# Shaping a minibinder for a bacterial pyrophosphokinase

The target was 2-amino-4-hydroxy-6-hydroxymethyldihydropteridine pyrophosphokinase from a Saprospiraceae bacterium: MAKDTSSRSHRLILSLGGNLGDVRMTLATCRTLLAEQIGPIDLASRIYQSEPWGVADQPDYLNQILLLLTDKSPSEVLQTTREIENQLGRQRKVRWGPRVIDIDLLFYDDLELETEDLVLPHPRIHERNFILVPLMEIAPDWIHPGFQVSIEELYIRCQDFNDVMVAEEE

The starting binder had 69 residues: ESIEELEDRLFEVLNPDQQKKFEKMKKHREENREKAEEEYYKRILKRRIEFFKEEAKKEKKEKKEKKKQ

Computed backbone of the complex, before any changes:
Amino acid sequence: MAKDTSSRSHRLILSLGGNLGDVRMTLATCRTLLAEQIGPIDLASRIYQSEPWGVADQPDYLNQILLLLTDKSPSEVLQTTREIENQLGRQRKVRWGPRVIDIDLLFYDDLELETEDLVLPHPRIHERNFILVPLMEIAPDWIHPGFQVSIEELYIRCQDFNDVMVAEEE
Amino acid sequence: ESIEELEDRLFEVLNPDQQKKFEKMKKHREENREKAEEEYYKRILKRRIEFFKEEAKKEKKEKKEKKKQ
Repeated sequence: MAKDTSSRSHRLILSLGGNLGDVRMTLATCRTLLAEQIGPIDLASRIYQSEPWGVADQPDYLNQILLLLTDKSPSEVLQTTREIENQLGRQRKVRWGPRVIDIDLLFYDDLELETEDLVLPHPRIHERNFILVPLMEIAPDWIHPGFQVSIEELYIRCQDFNDVMVAEEE
Repeated sequence: ESIEELEDRLFEVLNPDQQKKFEKMKKHREENREKAEEEYYKRILKRRIEFFKEEAKKEKKEKKEKKKQ
């Protein structure tokens, strides 16, 4: 207990996203809570916007990917992120509706894990442009432990061509 | 080789759904590209061209083998 060092910190990559309410404010609040409860944010992607698939009159999805350092286990991270999701959804007090914020675990070091509650790396990283594009910004050289190739290589191979762009700053 | 030439080459090896989405993405990127990002984007395009060319070859080979059976 005498040493408060991060010599055994783990590298955690999370995806934050939402499309309800003031999403930018929600993302900012989420980052603050994650930094307080999980660990320091080492890298943050820009905020990206993606269009809803083929359906008119849906709000744009905004997302951001973070690299954090943490002493928490994967299960502790999952528990904490679920609590943060619930806290942020309850604070907005929407009468009916979809989720205000989703926090997905993408990577935990080079760990491969599959339990009833958690799959790491996230099973759909390689299939989703809205995940790969922000990852290309902050971690293009990160090696996916399952595929044994970099994020850049996964992006090159990705069959998803849905448009993903940096969200406009006001 | 220009970005436009590379984009045309990639387009030729994409399937129709990918082609439609690529044109939209391309239009957005053309408006906001910076010079340093252009060289990186060209490198990515070249690698994608090669990947999707090989995917198209695999699809043709698989169809030929099915017809033989």

The site lay toward the target's C-terminus, where a helix carrying Glu152, Glu153, Tyr155, Ile156 and Arg157 led into a loop containing Gln159, Phe161 and Asp163. The binder faced it with its second and third helices.

All structures and outcomes here were computed, with gains and losses judged by comparing predicted interfaces, and nothing was measured. Each variant was made from the parent sequence, meaning the best design up to that point.

## The helices facing Phe161 and Arg157

The first variant changed binder Leu14 to Met, Phe22 to Trp, Tyr40 to Leu and Phe51 to Leu. Leu14 and Phe22 had rested on target Phe161, Tyr40 on Met136 while hydrogen-bonding to Glu152, and Phe51 on Arg157. Predicted binding was reduced, and the binder could not be placed reliably. No single swap could be blamed.

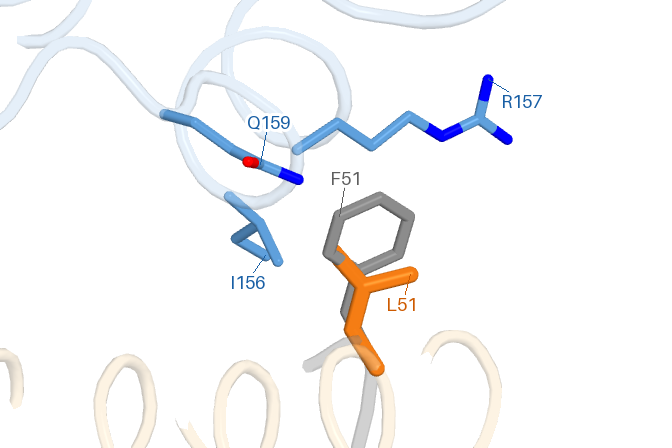
Binder Phe51 to Leu near target Ile156, Arg157 and Gln159, with the old side chain gray, the new one orange and target residues blue. The close-ups each come from a single predicted structure, whose polar contacts are dashed; the text goes by what most predictions agree on, which may be fewer bonds.

Next came Arg48 to Gly in the binder's third helix. The arginine had lain against target Tyr155, Ile156 and Phe161 and hydrogen-bonded to the Cys158 backbone. This variant scored below the parent, with an uncertain pose. Glycine offers no side chain for those contacts and may also have loosened the helix.

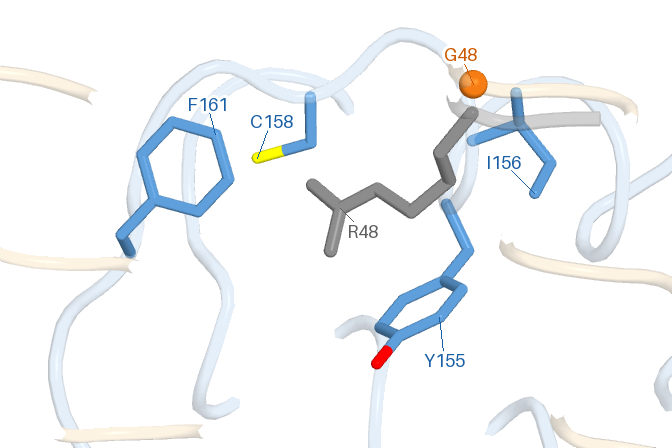
Binder Arg48 to Gly, with target Tyr155, Ile156, Cys158 and Phe161.

Binder Phe51, the ring on target Arg157, was then swapped to Glu. Predicted affinity fell, and no dependable pose emerged. Although glutamate can pair with arginine, a broad ring probably suited this spot better.

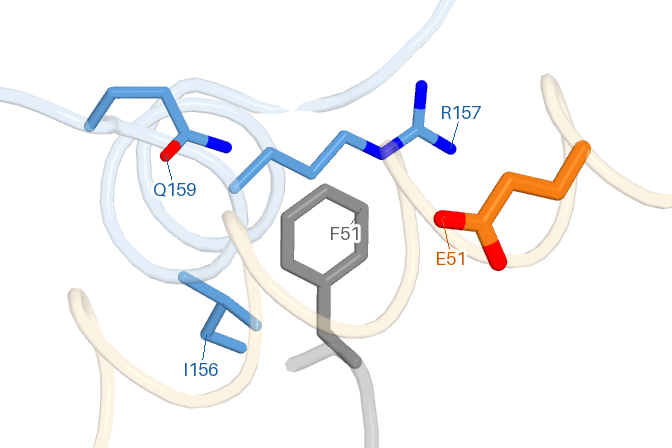
Binder Phe51 to Glu, overlaid on the earlier pose near target Ile156, Arg157 and Gln159.

## The loop between the helices

Binder Glu34, a loop residue with no steady hold on the target, became Pro. The result was a large predicted gain, and this became the parent sequence. Pro34 only grazed target Arg46, so direct contact explained little. Proline may have stiffened the loop, or removing a negative charge may have helped near an acidic surface.

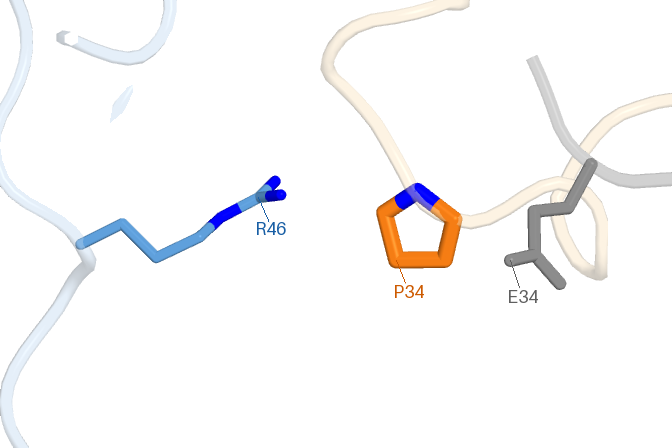
Binder Glu34 to Pro beside target Arg46, with the old binder overlaid on the new pose.

Its neighbor Lys35, also without a lasting target contact, was changed to Phe. Predicted affinity rose sharply, and the swap was kept. The ring settled on target Met136 and Tyr155, probably covering a hydrophobic patch ill suited to lysine. Binder Pro34 now reached Val133, Gln18 hydrogen-bonded to the Gln159 backbone, and Asn32 formed a backbone-to-backbone hydrogen bond with Val166.

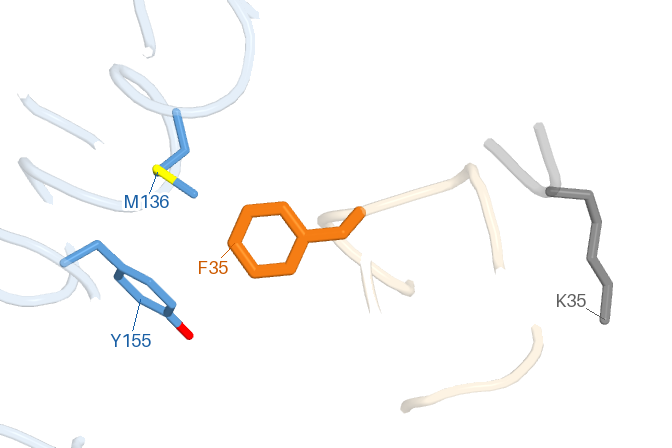
Binder Lys35 to Phe near target Met136 and Tyr155, with the old binder overlaid on the new pose.

## Basic side chains on the helices

Arg47 to Asn altered a third-helix residue that formed salt bridges with target Glu152 and Glu153 and leaned on Ile156. The variant was predicted to bind worse. Asn47 still touched Ile156 but, short and neutral, lost the salt bridges, a likely cause. Binder Arg43 picked up Glu152, while hydrogen bonds to the target backbone at Tyr155, Gln159 and Val166 disappeared.

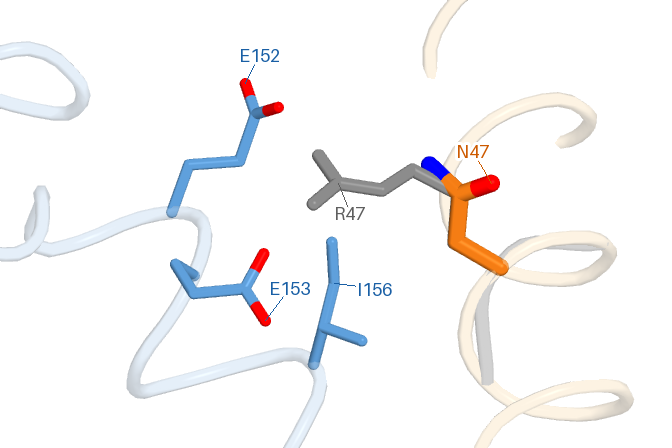
Binder Arg47 to Asn, with target Glu152, Glu153 and Ile156.

In the binder's second helix, Lys21 lay against target Phe161 and was swapped to Ala. This brought a predicted loss. Alanine still touched Phe161, so the contacts gave no clear explanation, though a shorter side chain may cover less of the ring.

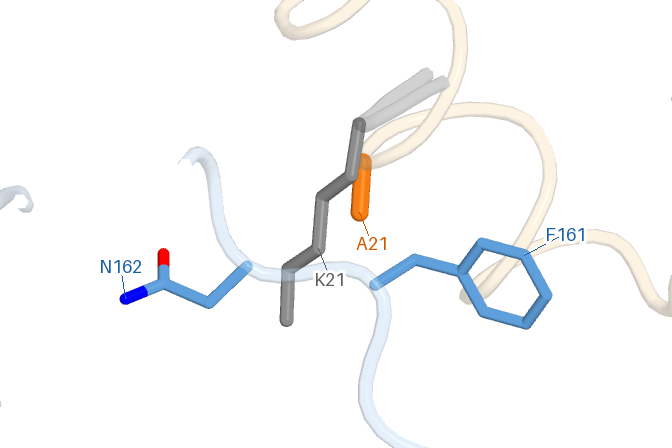
Binder Lys21 to Ala, with target Phe161 and Asn162.

## The loop and the edges of the site

One variant combined Asn32 to Leu, Arg33 to Pro, Ala36 to Asn and Glu37 to Asp in the binder loop. Asn32 had bonded backbone to backbone with target Val166, Arg33 had brushed that residue, and the other two had no steady partners. Predicted binding was improved, and all four swaps were carried forward.

Leu32 now sat on target Tyr48 and Met165, Pro33 met Tyr48 and Glu137, and Pro34 added Met136. Asn36 and Asp37 made no lasting contact. Broader nonpolar packing was a plausible reason, but no swap was isolated.

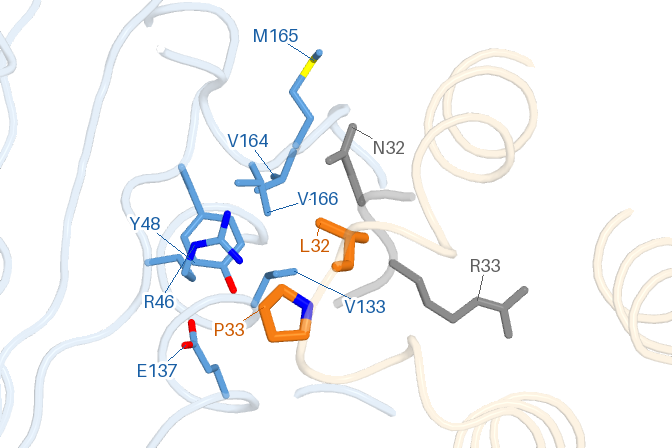
Binder Asn32 to Leu and Arg33 to Pro near target Tyr48, Glu137, Met165 and Val166, with the old binder overlaid on the new pose.

Binder Phe51, still resting on target Arg157, was changed to Tyr. Predicted binding was essentially unchanged, and the parent kept Phe. Tyrosine made the same contact, suggesting that the ring mattered and the hydroxyl added little.

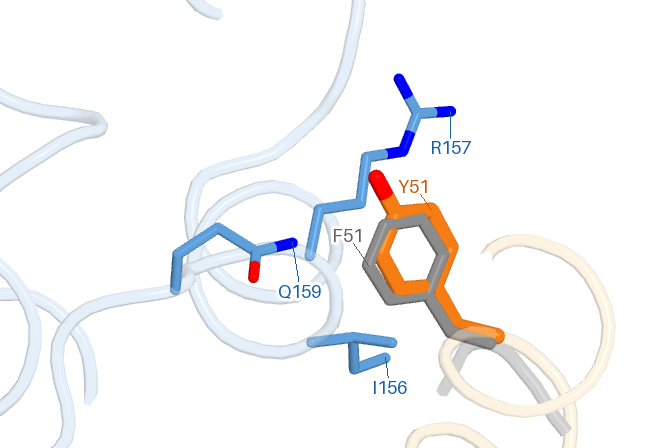
Binder Phe51 to Tyr, with target Ile156, Arg157 and Gln159.

Another variant joined binder Leu14 to Asn, Gln18 to Val, Pro34 to Ala and Phe51 to Met. Leu14 and Gln18 had flanked target Phe161, with Gln18 also hydrogen-bonding to Gln159. Pro34 had covered Val133, Met136 and Glu137, and Phe51 had met Arg157. It scored far below the parent and lacked a trustworthy pose. Several contact regions changed at once, leaving the cause unresolved.

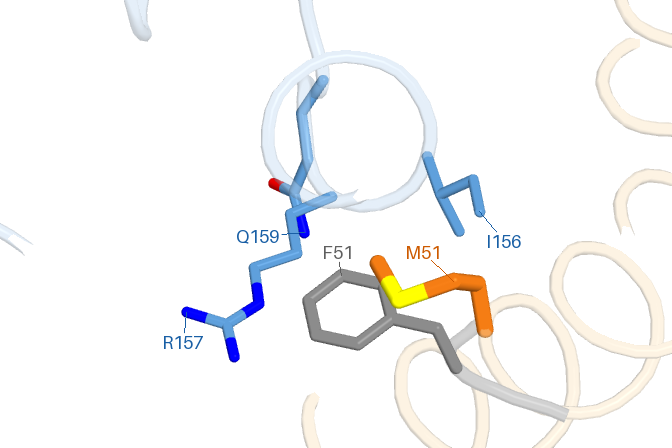
Binder Phe51 to Met, with target Ile156, Arg157 and Gln159.

Binder Ser2 to Glu, Pro34 to Glu, Phe35 to Ser and Arg47 to Ser came together. Ser2 had no steady partner, Pro34 and Phe35 covered the patch around target Met136, and Arg47 paired with Glu152 and Glu153. Predicted affinity fell steeply, and the binder's placement was uncertain. Giving up both loop packing and a positive charge may have been responsible.

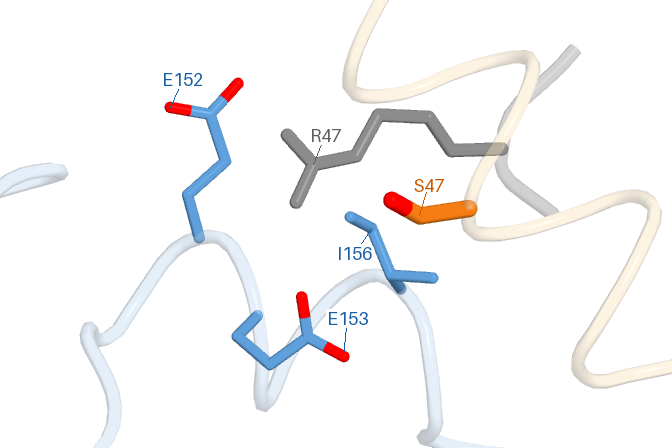
Binder Arg47 to Ser, with target Glu152, Glu153 and Ile156.

## Around target Tyr155 and Gln159

Binder Arg48 was swapped to Glu. In this parent, it hydrogen-bonded to the target backbone at Tyr155, Ile156 and Cys158 and to the Tyr155 side chain, while packing against Tyr155, Ile156 and Phe161. A large predicted loss followed. Glu48 touched only Ile156, and binder Gln18 lost its bonds to Gln159 while Phe22 left Phe161. Glutamate cannot donate hydrogen bonds to the carbonyl oxygens exposed at a helix end, which likely explained the damage.

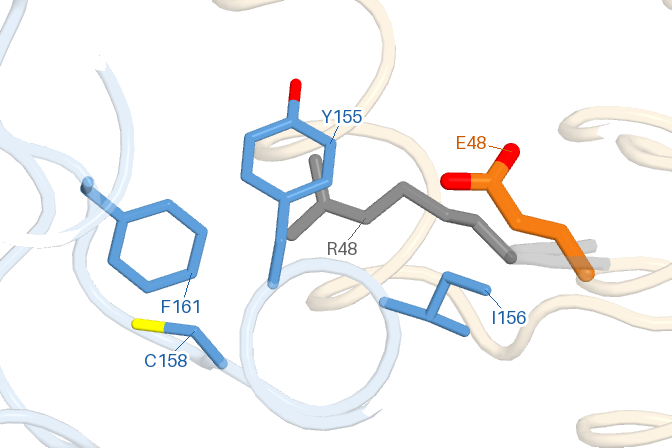
Binder Arg48 to Glu, with target Tyr155, Ile156, Cys158 and Phe161.

Phe35 to Trp enlarged the binder ring lying on target Met136 and Tyr155. Predicted binding was reduced. Tryptophan kept both partners, and binder Met25 even reached Phe161, so the contacts did not account for the result. The bigger ring may have fitted less neatly.

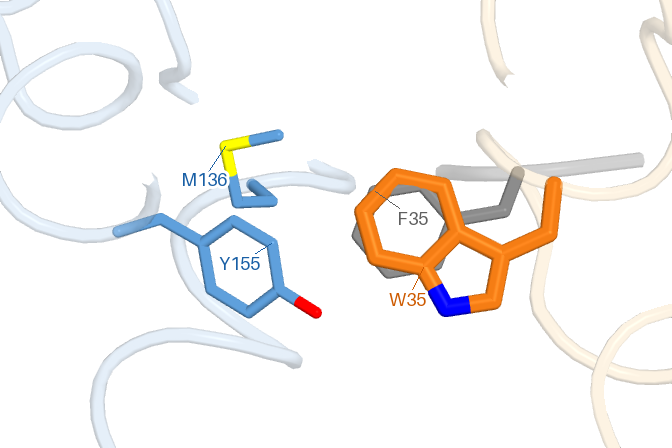
Binder Phe35 to Trp, with target Met136 and Tyr155.

Binder Phe52, which packed against target Gln159 and Phe161 from the third helix, became Glu. The variant was predicted to bind much worse. Glu52 merely skimmed Gln159, binder Leu32 left Met165, and Gln18 and Arg48 lost bonds to the Gln159 and Tyr155 backbone, respectively. A charged group was probably a poor substitute for a ring beside Phe161.

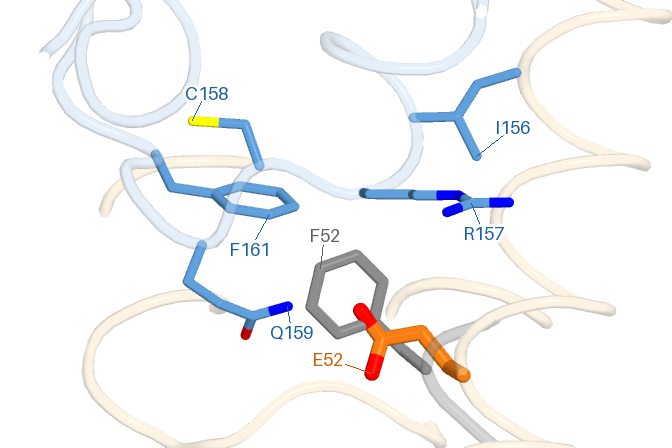
Binder Phe52 to Glu, with target Ile156, Arg157, Cys158, Gln159 and Phe161.

Arg48 to Ile put a nonpolar side chain where the binder had hydrogen-bonded to the target's helix end and touched Phe161. Predicted affinity fell sharply. Like glutamate, isoleucine kept only Ile156, and the Gln18–Gln159 and Phe22–Phe161 contacts went too. Taken with glycine and glutamate, this suggested a need for arginine's reach and hydrogen-bond donors.

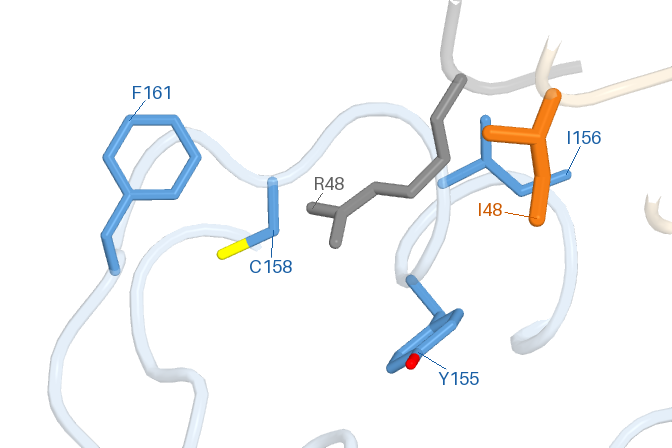
Binder Arg48 to Ile, with target Tyr155, Ile156, Cys158 and Phe161.

## From target Glu152 to Met136 and Tyr48

Binder Phe22 to Ile, Leu32 to Gln, Arg43 to Phe and Arg47 to Lys were tested together. Phe22 had touched target Phe161, and Leu32 had touched Tyr48 and Met165. Both arginines had paired with Glu152, and Arg47 also with Glu153. The variant scored well below the parent, without a credible pose. Weaker packing and charge pairing could both have contributed.

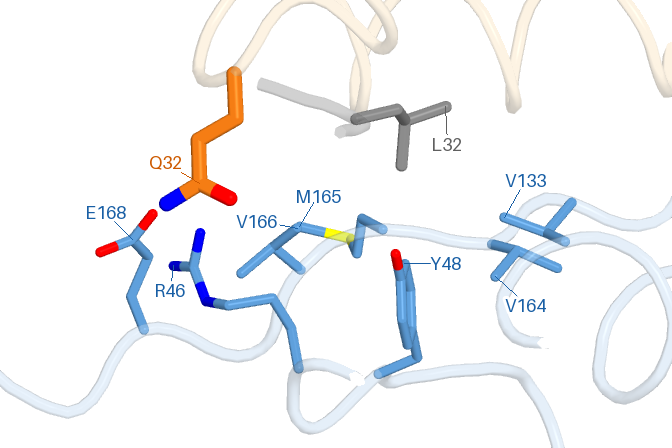
Binder Leu32 to Gln, overlaid on the earlier pose near target Tyr48, Val133, Met165 and Val166.

Binder Ile44, nestled against target Glu152, Tyr155 and Ile156, was changed to Arg. The predicted loss was large, and the complex could not be modelled with confidence. Despite the nearby glutamate, a long charged side chain probably did not fit this largely nonpolar spot.

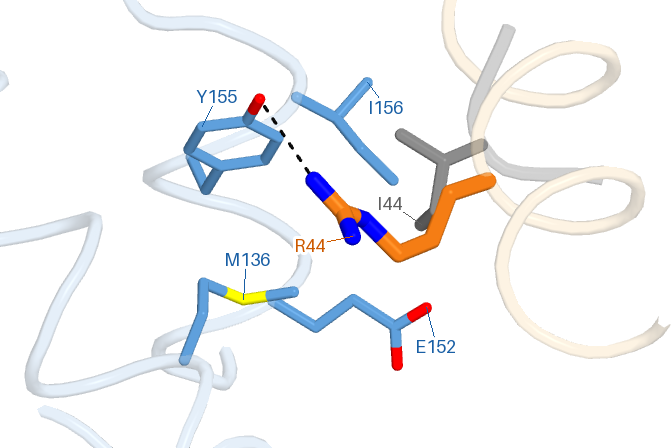
Binder Ile44 to Arg, with target Met136, Glu152, Tyr155 and Ile156.

Phe35 to His placed a smaller, more polar binder ring at the target's Met136 and Tyr155 patch. It was predicted to bind worse. His35 held no steady contact, and Arg48 lost its bond to the Tyr155 side chain, although Pro33 reached Val133 and Met136. Given the tryptophan result, both size and hydrophobicity seemed to matter.

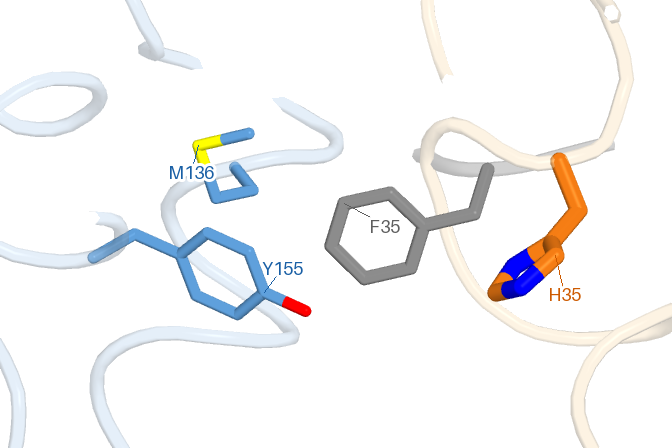
Binder Phe35 to His, with target Met136 and Tyr155.

Binder Leu32, seated on target Tyr48 and Met165, was swapped to Phe. Predicted binding was reduced. The ring lay on Val133 and Tyr155 instead, and binder Arg48 lost its bond to the Tyr155 side chain. The bulkier residue may have been unable to take leucine's place.

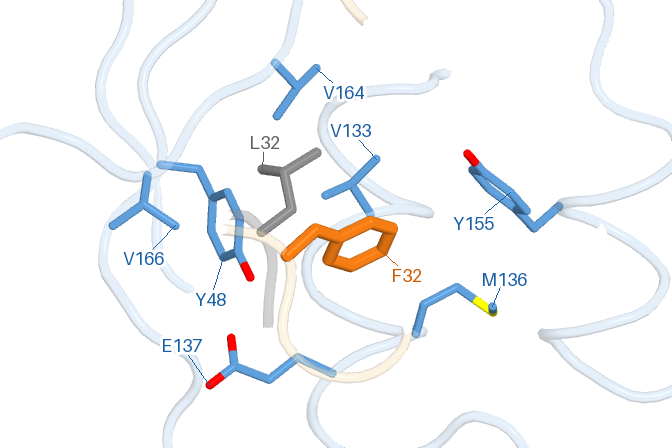
Binder Leu32 to Phe, with target Tyr48, Val133, Met136 and Tyr155 among the residues drawn.

## What this target wants

The best design carried Leu32, Pro33, Pro34, Phe35, Asn36 and Asp37. It had a confidently modelled interface and was predicted to bind far better than the start: ESIEELEDRLFEVLNPDQQKKFEKMKKHREELPPFNDEEYYKRILKRRIEFFKEEAKKEKKEKKEKKKQ

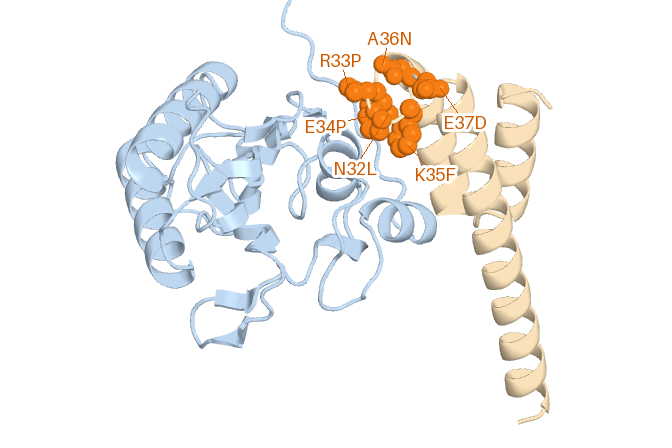
The final complex, with the target pale blue, the binder pale orange and side chains that differ from the start as orange spheres.

The predictions favored a nonpolar binder loop spread over target Tyr48, Val133, Met136, Tyr155 and Met165. Pro34 and Phe35 each brought large gains, Phe beat Trp and His at position 35, and Leu beat Phe at 32.

On the binder's third helix, they favored compact, hydrophobic Ile44, Arg47 facing target Glu152 and Glu153, and Arg48 bonding to the backbone at the target's helix end. Position 51 accepted Phe or Tyr against Arg157. Target Phe161 was surrounded by binder Leu14, Gln18, Lys21, Phe22 and Phe52, although only Lys21 and Phe52 were tested alone.

The changes to avoid, by these predictions, were replacing either Arg47 or Arg48 with a shorter residue, trimming Lys21, and putting charge at binder positions 44, 51 or 52, even with an opposite charge nearby.